The target is the Mss4-like protein of Delphacidae, possibly a single domain of it: MEKEQTLNIDELKEENGKNKRKLVCSFCPSVILIAGDGLYTEIEFALPTMTKQKGSDEVVEDQLSRYWRVANMYDFHNVGFSNTVDRNGQKKYLTCAECDMGPIGFFDTETKLSYVALARVKHEQ

The starting antibody Fv, with heavy (HC) and light (LC) chains each numbered sequentially: VH: EVQLLESGPELVRLGASVKVSCKASGYTFTDSIMYWVKQSHGKSLEWIGYIIADNGGTSYNQKFKGKATLTVDKSSSTAFMHLNSLTSEDSAVYYCARKSVDDTTGVLTVYWGQGTSVTVSS VL: DIVMTQAAPSVPVTPGESVSISCRSSKSLDPEDTIPDLYWFLQRPGQSPQLLIYRALFRSSGVPDRFSGSGSGTAFTLRISKVEAEDVGVYYCMQKLQGRYTFGGGTKLDVK

Predicted starting complex, target first:
């Protein structure tokens, strides 16, 4: 997985903010979203780390702000939900539906918008 | 143009092993997952598992853990399924399959091998 | 595992008629407004399966408009309008939820 600050956003998005490259799961070659269907969005939302913490009950989170916003769930080729993420049940984590790895992003149940973290997917041509 | 060519029919003894091959052509083998499916005579299909061609990572249906072992040979663009300790319940047609998403339209296509018949004799 | 049930093991049909094939899952495939990852395959006699419909609604490449999918929750339908002789075969539904695939038992369409 890439750190968020190592990403060159200009290489990954078009001038209109759409994803220039297709999004692929970081753990398997399954396509999550083809080029052009995501909109670059800066929104502060922490995701649980994909690195396990031994001997702790604390949830360790990655603080992330760079996301591909997807308005229509039917545009995804490969996304699933894991669990409700916040105390009020308003967000759900997104996962790769093929290998069940994640979270790769979140879904807002009130707005019906989905967000895929740039740091949690591969960007391939 | 995408083709998945499986190895030919196998007649094998109870307790023996068999290895089915699936040679891929017409696409970049290491960019994909190979799925394996079992179809017993007169019955429905069962998912066995998949293998990620690039790194050999696998996922198995729990029913087939210990029965099936999936591998790949990247140099020959070939996926393999090894079945051990064969019983009559293993007699079936075995398919390899590949999913493909069109980069422009997003349309999903699935390509299948022709099937490999495995018959376990008593 | 999620059990997929196709209640009708076979349906005879005359070319030009329309038919619907049903598939039920033991568990909702679209909890909380998710997209059902439901597939329909056709296996013609002596052939490998062929994808017709994915994500309950979308036709795969080369699949004629007379094939359409619908449904949500635990109940899904494949409709074939104006059946042609080439539509003979066994139709399978398949689900994928949480990385696990299960198939229905199949419905044979016997085209006269």
């Amino acid at each position: 997985m890439e750190k968020e600050q190592t990403l060159n956003i200009d290489e990954l998005k078009e001038e209109n903010g759409k994803n220039k490259r297709k999004l692929v799961c970081s753990f398997c070659p399954s396509v999550i979203l083809i080029a052009g269907d995501g909109l670059y969005t800066e929104i502060e939302f922490a995701l649980p780390t994909m690195t396990k913490q031994k001997g702790s009950d604390e949830v360790v989170e990655d603080q992330l702000s760079r996301y591909w916003r997807v308005a229509n769930m039917y545009d995804f080729h490969n996304v699933g939900f894991s669990n409700t993420v916040d105390r009020n049940g308003q967000k759900k984590y997104l996962t790769c539906a093929e290998c069940d790895m994640g979270p790769i992003g979140f879904f807002d149940t009130e707005t019906k918008l989905s967000y895929v973290a740039l740091a949690r997917v591969k960007h391939e041509q | 143009e995408v083709q998945l060519l499986e190895s030919g029919p196998e007649l094998v003894r109870l307790g023996a092993s068999v290895k089915v091959s699936c040679k891929a052509s017409g696409y970049t083998f290491t960019d994909s997952i190979m799925y394996w499916v079992k179809q017993s005579h007169g019955k429905s299909l069962e998912w066995i598992g998949y293998i990620i061609a690039d790194n050999g990572g696998t996922s198995y249906n729990q029913k087939f853990k210990g029965k099936a072992t999936l591998t790949v040979d990247k140099s020959s663009s070939t996926a393999f399924m090894h079945l051990n300790s064969l019983t009559s319940e293993d007699s079936a047609v075995y398919y390899c399959a590949r999913k493909s998403v069109d980069d422009t339209t997003g349309v999903l296509t699935v390509y299948w091998g022709q099937g490999t018949s495995v018959t376990v004799s008593s | 595992d999620i059990v997929m049930t196709q209640a009708a093991p076979s349906v005879p049909v005359t070319p030009g008629e329309s038919v619907s094939i049903s598939c039920r899952s033991s568990k909702s495939l679209d909890p909380e407004d998710t997209i059902p990852d439901l597939y329909w395959f056709l296996q013609r006699p002596g052939q490998s399966p062929q994808l017709l419909i994915y994500r309950a609604l979308f036709r795969s490449s080369g699949v004629p408009d007379r094939f359409s999918g619908s449904g949500s929750g635990t109940a899904f339908t494949l409709r074939i309008s104006k059946v042609e002789a080439e539509d003979v075969g066994v139709y399978y539904c398949m689900q994928k939820l949480q990385g696990r695939y299960t198939f229905g038992g199949g419905t044979k369409l016997d085209v006269k």

All structures and outcomes here come from computational prediction, and no affinity has been measured.

The first trial pairs HC Val101Leu with HC Asp102Thr in CDR-H3. HC Val101 packs against target Val31 and His77, while HC Asp102 only grazes target Ile34. With these substitutions, the binder is predicted to bind much less strongly. It has no reliable pose, so crowding by the longer leucine is only a guess. The starting design remains the template, the best design so far.

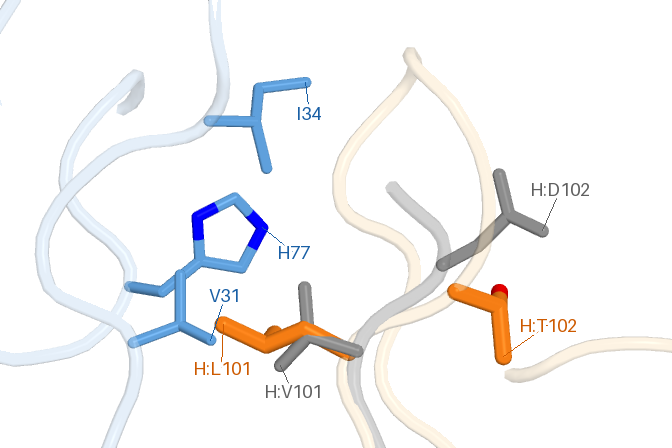
HC Val101Leu and Asp102Thr overlaid on the template's pose near target Val31, Ile34 and His77, with old side chains gray, new ones orange and target residues blue. Throughout, dashed lines are the polar contacts of just the one model drawn; a bond that most other predictions lack is treated as absent in the text.

HC Val101His comes next, with HC Asp103Leu, which replaces an aspartate salt-bridged to target Lys22. For this variant, predicted affinity falls sharply. Again the pose is uncertain. Leucine cannot pair with lysine, and histidine is bulkier and more polar than valine, so either could be responsible.

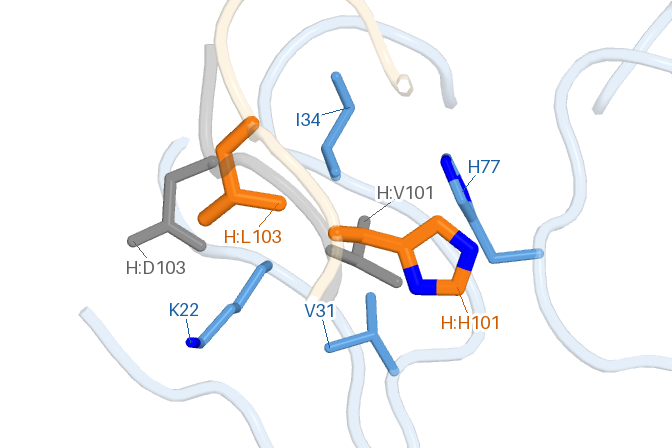
HC Val101His and Asp103Leu overlaid on the template's pose near target Lys22, Val31, Ile34 and His77.

The third trial combines HC Ile33Phe and LC Arg55Val. The isoleucine rests on target Cys28, Pro29 and Glu98, and the arginine hydrogen-bonds to the backbone of target Met73, Tyr74 and Phe76. Carrying both, the binder is modelled to bind far worse than the template. No dependable pose emerges. The ring may be too large, and valine cannot replace the arginine's hydrogen bonds.

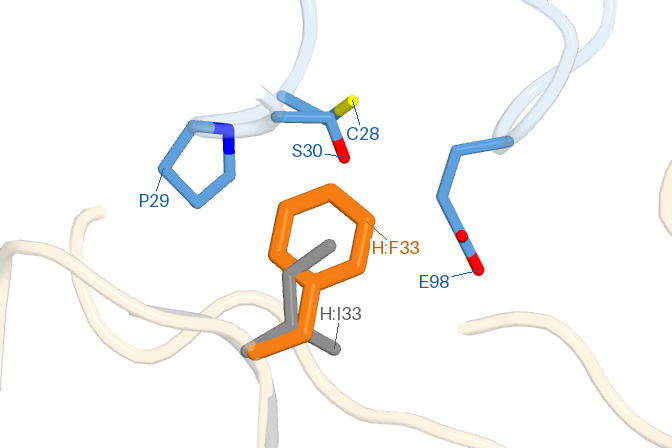
HC Ile33Phe overlaid on the template's pose near target Cys28, Pro29, Ser30 and Glu98.

HC Asp54Arg and HC Gly57Tyr change two CDR-H2 residues with no steady hold on the target. The pair is likely an improvement in predicted binding. HC Tyr57 packs on target Phe27 and Lys52 and hydrogen-bonds to that lysine. HC Ile52 also reaches target Phe27, although HC Tyr50 stops packing on target Glu98. Covering the phenylalanine is the plausible gain, since HC Arg54 sits near the like charge of target Lys122, but neither substitution is tested alone. Both enter the template.

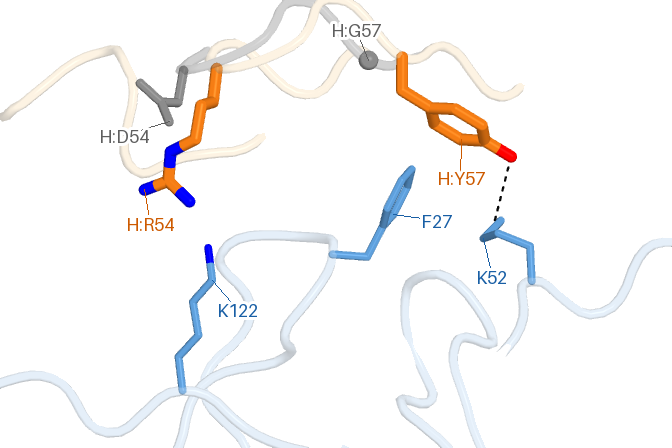
HC Asp54Arg and Gly57Tyr with target Phe27, Lys52 and Lys122.

In CDR-L2, LC Leu57Ser and LC Phe58Tyr alter two residues that pack on target Tyr74. The prediction is that they reduce binding. The serine loses steady contact and the new tyrosine only brushes target Tyr74. LC Arg55 gains packing on target His77, but that apparently does not make up for the lost hydrophobic cover. The template stands.

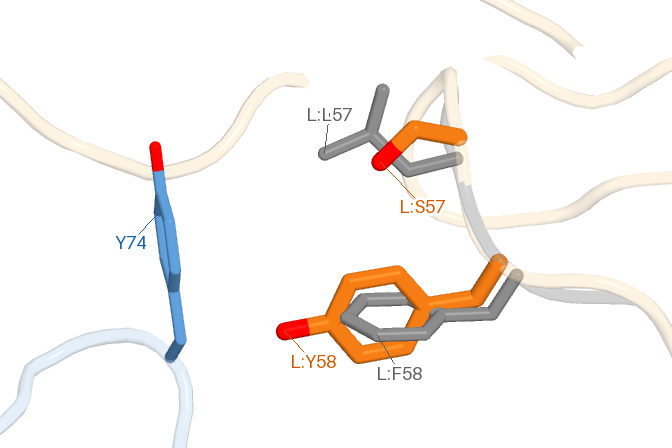
LC Leu57Ser and Phe58Tyr with target Tyr74.

LC Asp33Leu replaces the salt-bridge partner of target Lys112, and LC Arg55Tyr replaces the arginine now bonded to the backbone of target Tyr74 and Phe76. Edited this way, the binder is expected to bind more strongly. LC Leu33 packs on target Lys112, LC Tyr55 both packs on and hydrogen-bonds to target His77, and HC Tyr50 gains a bond to the backbone of target Glu98. Tyrosine may suit the histidine by offering a ring and a hydroxyl together, neither of which the earlier valine had. The credit cannot be divided, and both substitutions join the template.

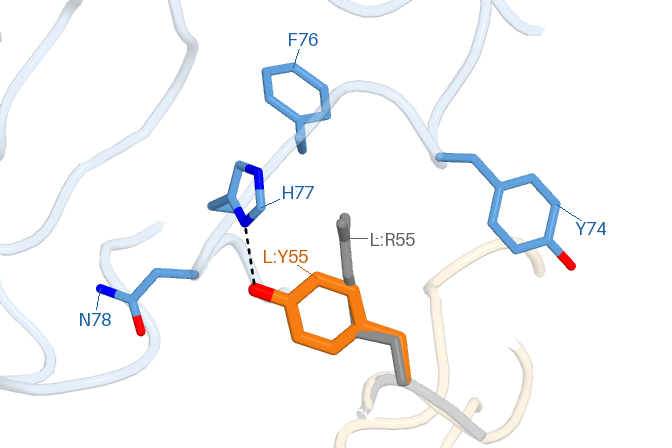
LC Arg55Tyr with target Tyr74, Phe76, His77 and Asn78.

HC Asp102Thr returns with LC Asp37Leu. The HC aspartate skims target Ile34, and the LC one has no steady target contact. Predicted affinity drops steeply relative to the template. There is no trustworthy pose, and the sparse original contacts do not explain the loss. These aspartates may support loop shape or overall charge.

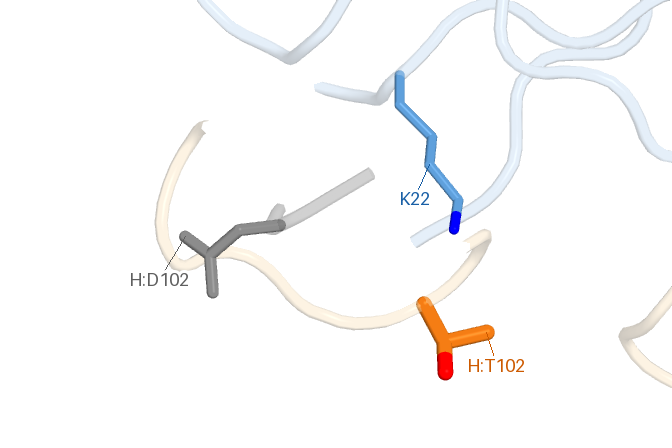
HC Asp102Thr overlaid on the template's pose near target Lys22.

The next trial joins HC Val101Leu, against target Val31 and His77, to LC Tyr101Arg, which replaces a tyrosine hydrogen-bonded to target Glu98. With this pair, the binder is computed to bind much worse, and its placement is uncertain. Arginine might seem a natural partner for glutamate, but HC Lys99 and LC Lys96 already serve that role, and another cation could be too many. The leucine is equally suspect.

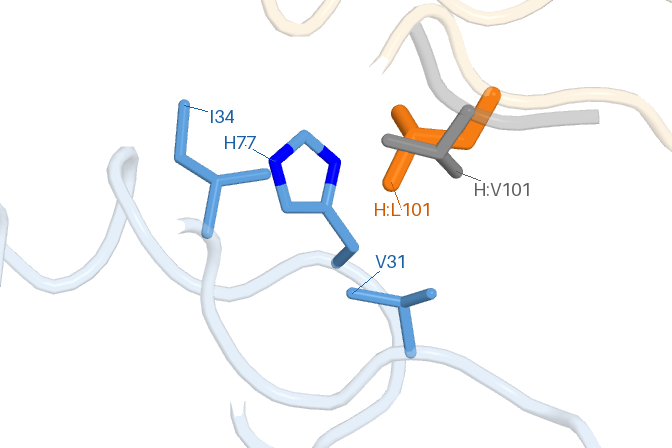
HC Val101Leu with target Val31, Ile34 and His77.

HC Val101Leu is then paired with LC Glu32Asp, shortening the side chain salt-bridged to target Lys92. This is likely a large setback for predicted binding. The leucine still packs on target Val31 and His77, and the aspartate keeps the bridge while packing on target Phe81 and Lys92. However, HC Gly106 loses its backbone hydrogen bond to target His77, and the bond from LC Tyr55 moves to that histidine's backbone. The larger leucine may disturb the fit here, though it is never tested alone.

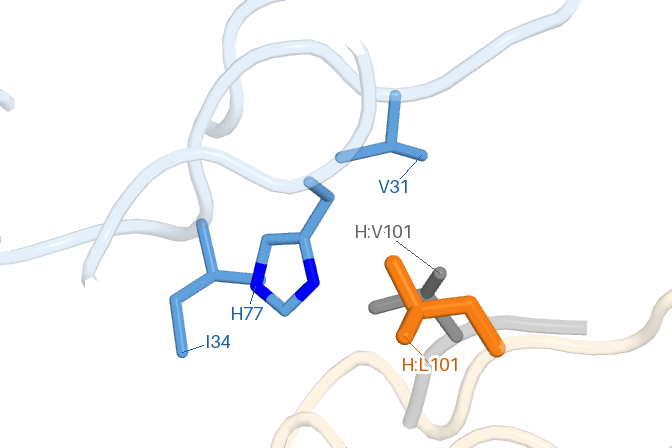
HC Val101Leu with target Val31, Ile34 and His77.

In CDR-L3, LC Gln98Asn shortens a residue lightly touching target Asn83, Ala97 and Asp100, while LC Tyr101Gly removes the tyrosine bonded to target Glu98. The predicted effect on binding is essentially nil. Neither new residue makes steady contact, and LC Lys96 loses a hydrogen bond to target Asn78, while HC Tyr57 regains its intermittent bond to target Lys52. The LC tyrosine seems dispensable, perhaps because the glutamate has other partners. The template is unchanged.

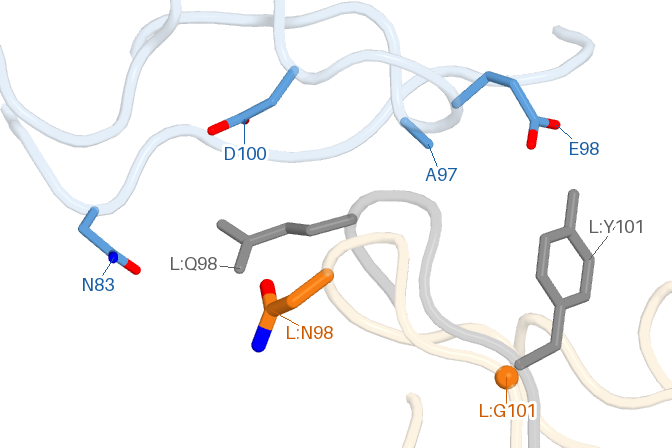
LC Gln98Asn and Tyr101Gly with target Asn83, Ala97, Glu98 and Asp100.

HC Ile52Tyr and HC Asp103Tyr replace the isoleucine lying on target Phe27, Cys28 and Pro29 and the aspartate paired with target Lys22. So changed, the binder is predicted to bind far less strongly. The model cannot place it with confidence. Either ring could be too bulky, and the charge pair is again sacrificed.

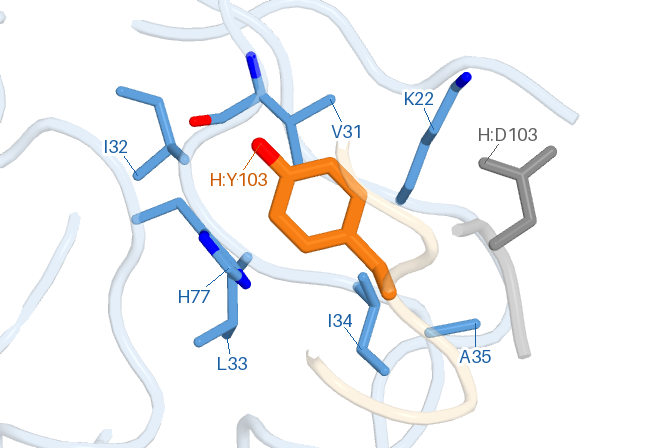
HC Asp103Tyr overlaid on the template's pose near target Lys22, Val31, Ile34 and His77.

LC Leu33Ile alters the residue packed on target Lys112, and LC Gln98Glu adds charge where the glutamine grazes target Asn83, Ala97 and Asp100. Predicted affinity stays about level. The isoleucine packs on target Phe81 and Phe107 instead, the glutamate finds no steady partner, and LC Gly99 loses its backbone bond to target Ala97. Either aliphatic side chain seems able to find useful surface at LC position 33. Neither substitution is kept.

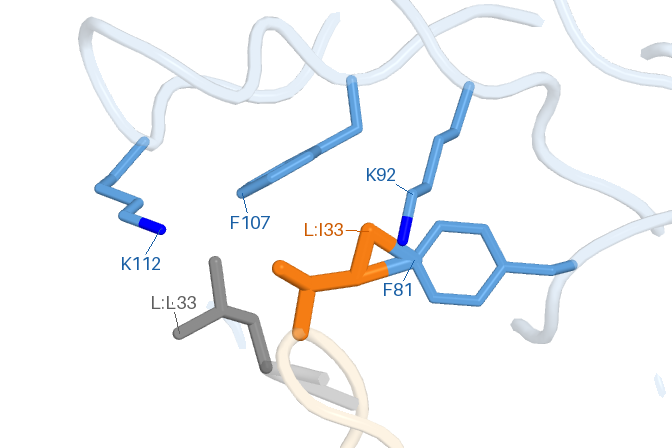
LC Leu33Ile with target Phe81, Lys92, Phe107 and Lys112.

HC Tyr50Asp replaces a ring that packs on target Glu98 and bonds to its backbone, while HC Asp103Thr replaces the partner of target Lys22. Carrying these, the binder is expected to bind far worse than the template. HC Asp50 puts a negative charge beside the glutamate, and HC Thr103 makes only glancing contact with target Lys22 and Ile34. HC Ile52 and HC Tyr57 also leave target Phe27. Repulsion and the lost salt bridge probably both contribute.

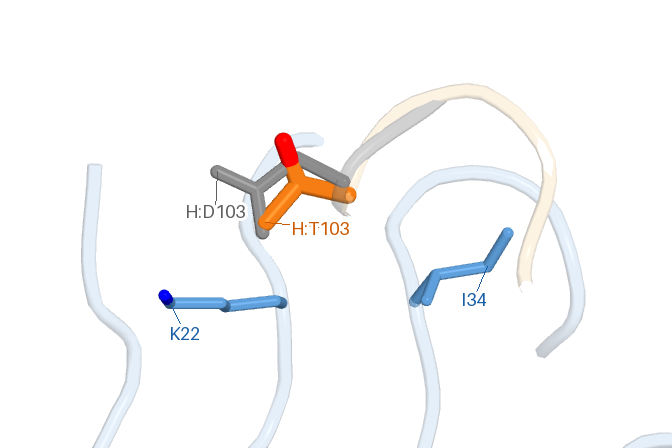
HC Asp103Thr with target Lys22 and Ile34.

HC Lys99Asn and LC Lys96His change both lysines salt-bridged to target Glu98, the LC one also bonding to target Asn78. The likely result is a major setback in modelled affinity. The asparagine has no steady contact, and the histidine offers the glutamate only a hydrogen bond. The pose shifts, and LC Tyr55 loses its hold on target His77. This suggests that charge pairing at the glutamate anchors the interface, without showing which lysine matters more.

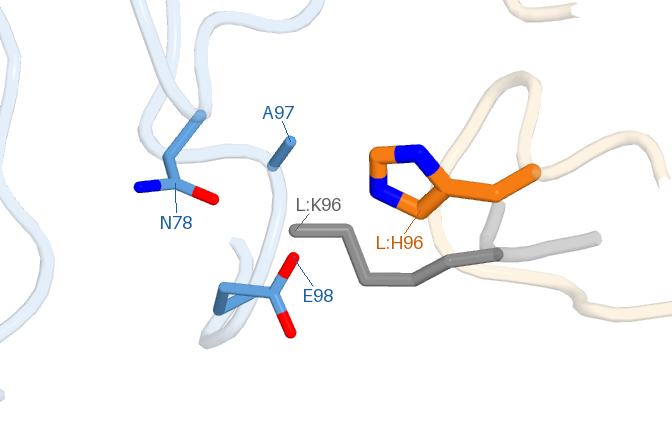
LC Lys96His with target Asn78, Ala97 and Glu98.

LC Glu32Asn neutralizes the partner of target Lys92, and LC Tyr101Lys replaces the tyrosine bonded to target Glu98. The prediction is greatly reduced binding. The asparagine packs on target Phe81 and Lys92 without a salt bridge, while the new lysine forms one with target Glu98. LC Tyr55 shifts its bond to the backbone of target His77, and LC Lys96 lets go of target Asn78. Since glycine is tolerated at LC position 101, the missing tyrosine is an unlikely cause. The lost bridge or crowded positive charge fits better.

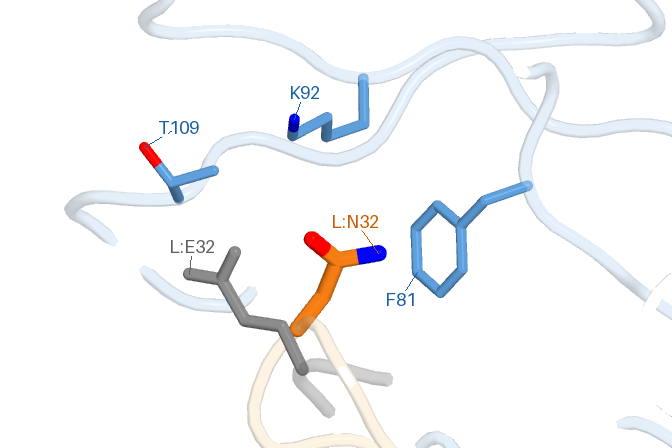
LC Glu32Asn with target Phe81, Lys92 and Thr109.

LC Ile35Ser changes a residue packed on target Met73 and Tyr74, and LC Leu57Ile changes another on that tyrosine. With these substitutions, the binder is predicted to bind about as strongly. Both new residues pack on target Tyr74, and LC Leu33 gains target Phe81, perhaps offsetting the lost methionine contact. Unlike the earlier serine, isoleucine at LC position 57 preserves the hydrophobic cover. The template stays as it is.

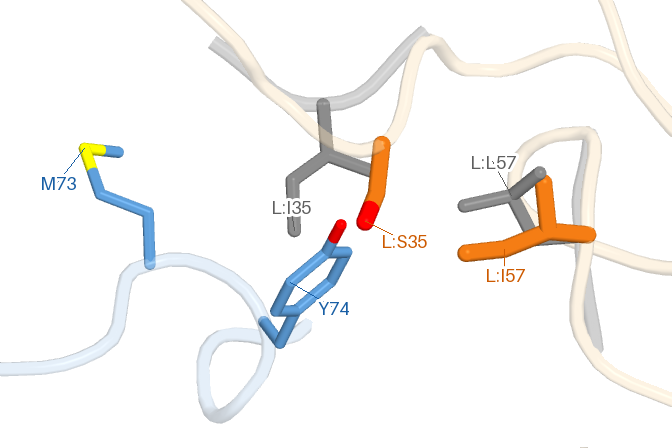
LC Ile35Ser and Leu57Ile with target Met73 and Tyr74.

Back in CDR-H3, HC Thr105Val replaces a residue just brushing target Ile34, and HC Gly106Asn replaces a glycine whose backbone bonds to target His77. Predicted affinity falls a long way. The valine has no steady contact, while the asparagine packs on target Ile34 and bonds to target His77. Meanwhile, LC Tyr55 loses its bond to that histidine and LC Lys96 its bond to target Asn78. A side chain in place of the glycine may displace these neighbouring contacts, though the valine cannot be excluded.

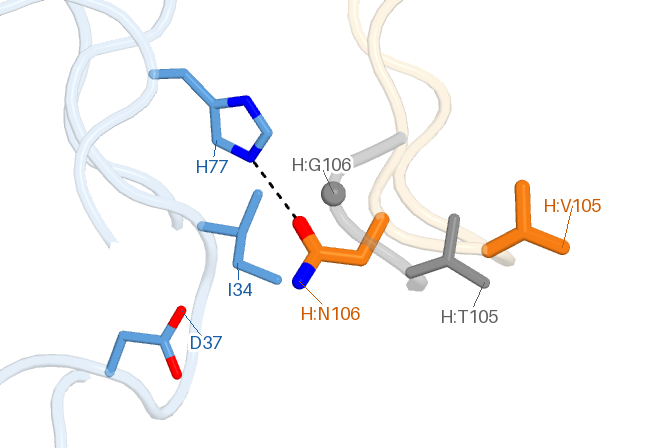
HC Thr105Val and Gly106Asn with target Ile34, Asp37 and His77.

The best design overall carries HC Asp54Arg, HC Gly57Tyr, LC Asp33Leu and LC Arg55Tyr. It is predicted to bind far better than the start, with moderate confidence in its interface. Its sequence is: VH: EVQLLESGPELVRLGASVKVSCKASGYTFTDSIMYWVKQSHGKSLEWIGYIIARNGYTSYNQKFKGKATLTVDKSSSTAFMHLNSLTSEDSAVYYCARKSVDDTTGVLTVYWGQGTSVTVSS VL: DIVMTQAAPSVPVTPGESVSISCRSSKSLDPELTIPDLYWFLQRPGQSPQLLIYYALFRSSGVPDRFSGSGSGTAFTLRISKVEAEDVGVYYCMQKLQGRYTFGGGTKLDVK

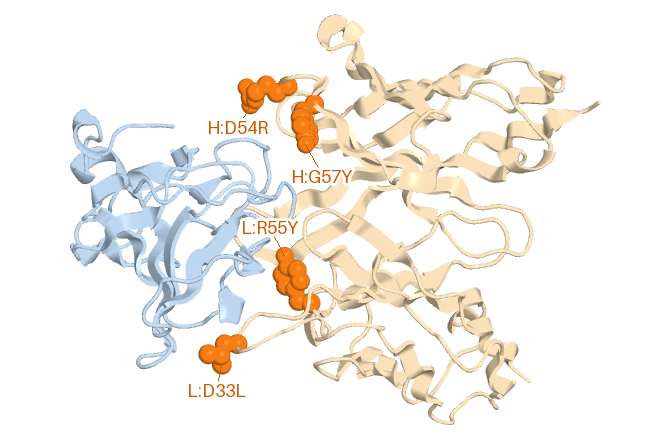
The whole final complex, with the target pale blue, the binder pale orange and side chains that differ from the start as orange spheres.

For this target, the predictions favor a binder centred on target Glu98, with lysines at HC 99 and LC 96 and tyrosines at HC 35 and HC 50 around it. They favor acidic partners for two target lysines, HC Asp103 for Lys22 and LC Glu32 for Lys92. Target His77 appears to want a close fit from compact HC Val101, the backbone of HC Gly106, and the ring and hydroxyl of LC Tyr55.

The preferred packing places HC Ile33, HC Ile52 and HC Tyr57 over the target's Phe27 to Pro29 loop, an aliphatic residue at LC 57 and phenylalanine at LC 58 on target Tyr74, and leucine or isoleucine at LC 33. LC positions 35, 98 and 101 allow some latitude.

The predictions argue against an acid or a third cation beside target Glu98, against larger residues at HC 33, 52, 101 or 106, and against uncovering target Tyr74 or giving up the salt bridges to target Lys22 and Lys92. Even the lightly engaged HC Asp102 and LC Asp37 look safer left alone. Because every trial changes two residues, each single-position preference remains an inference.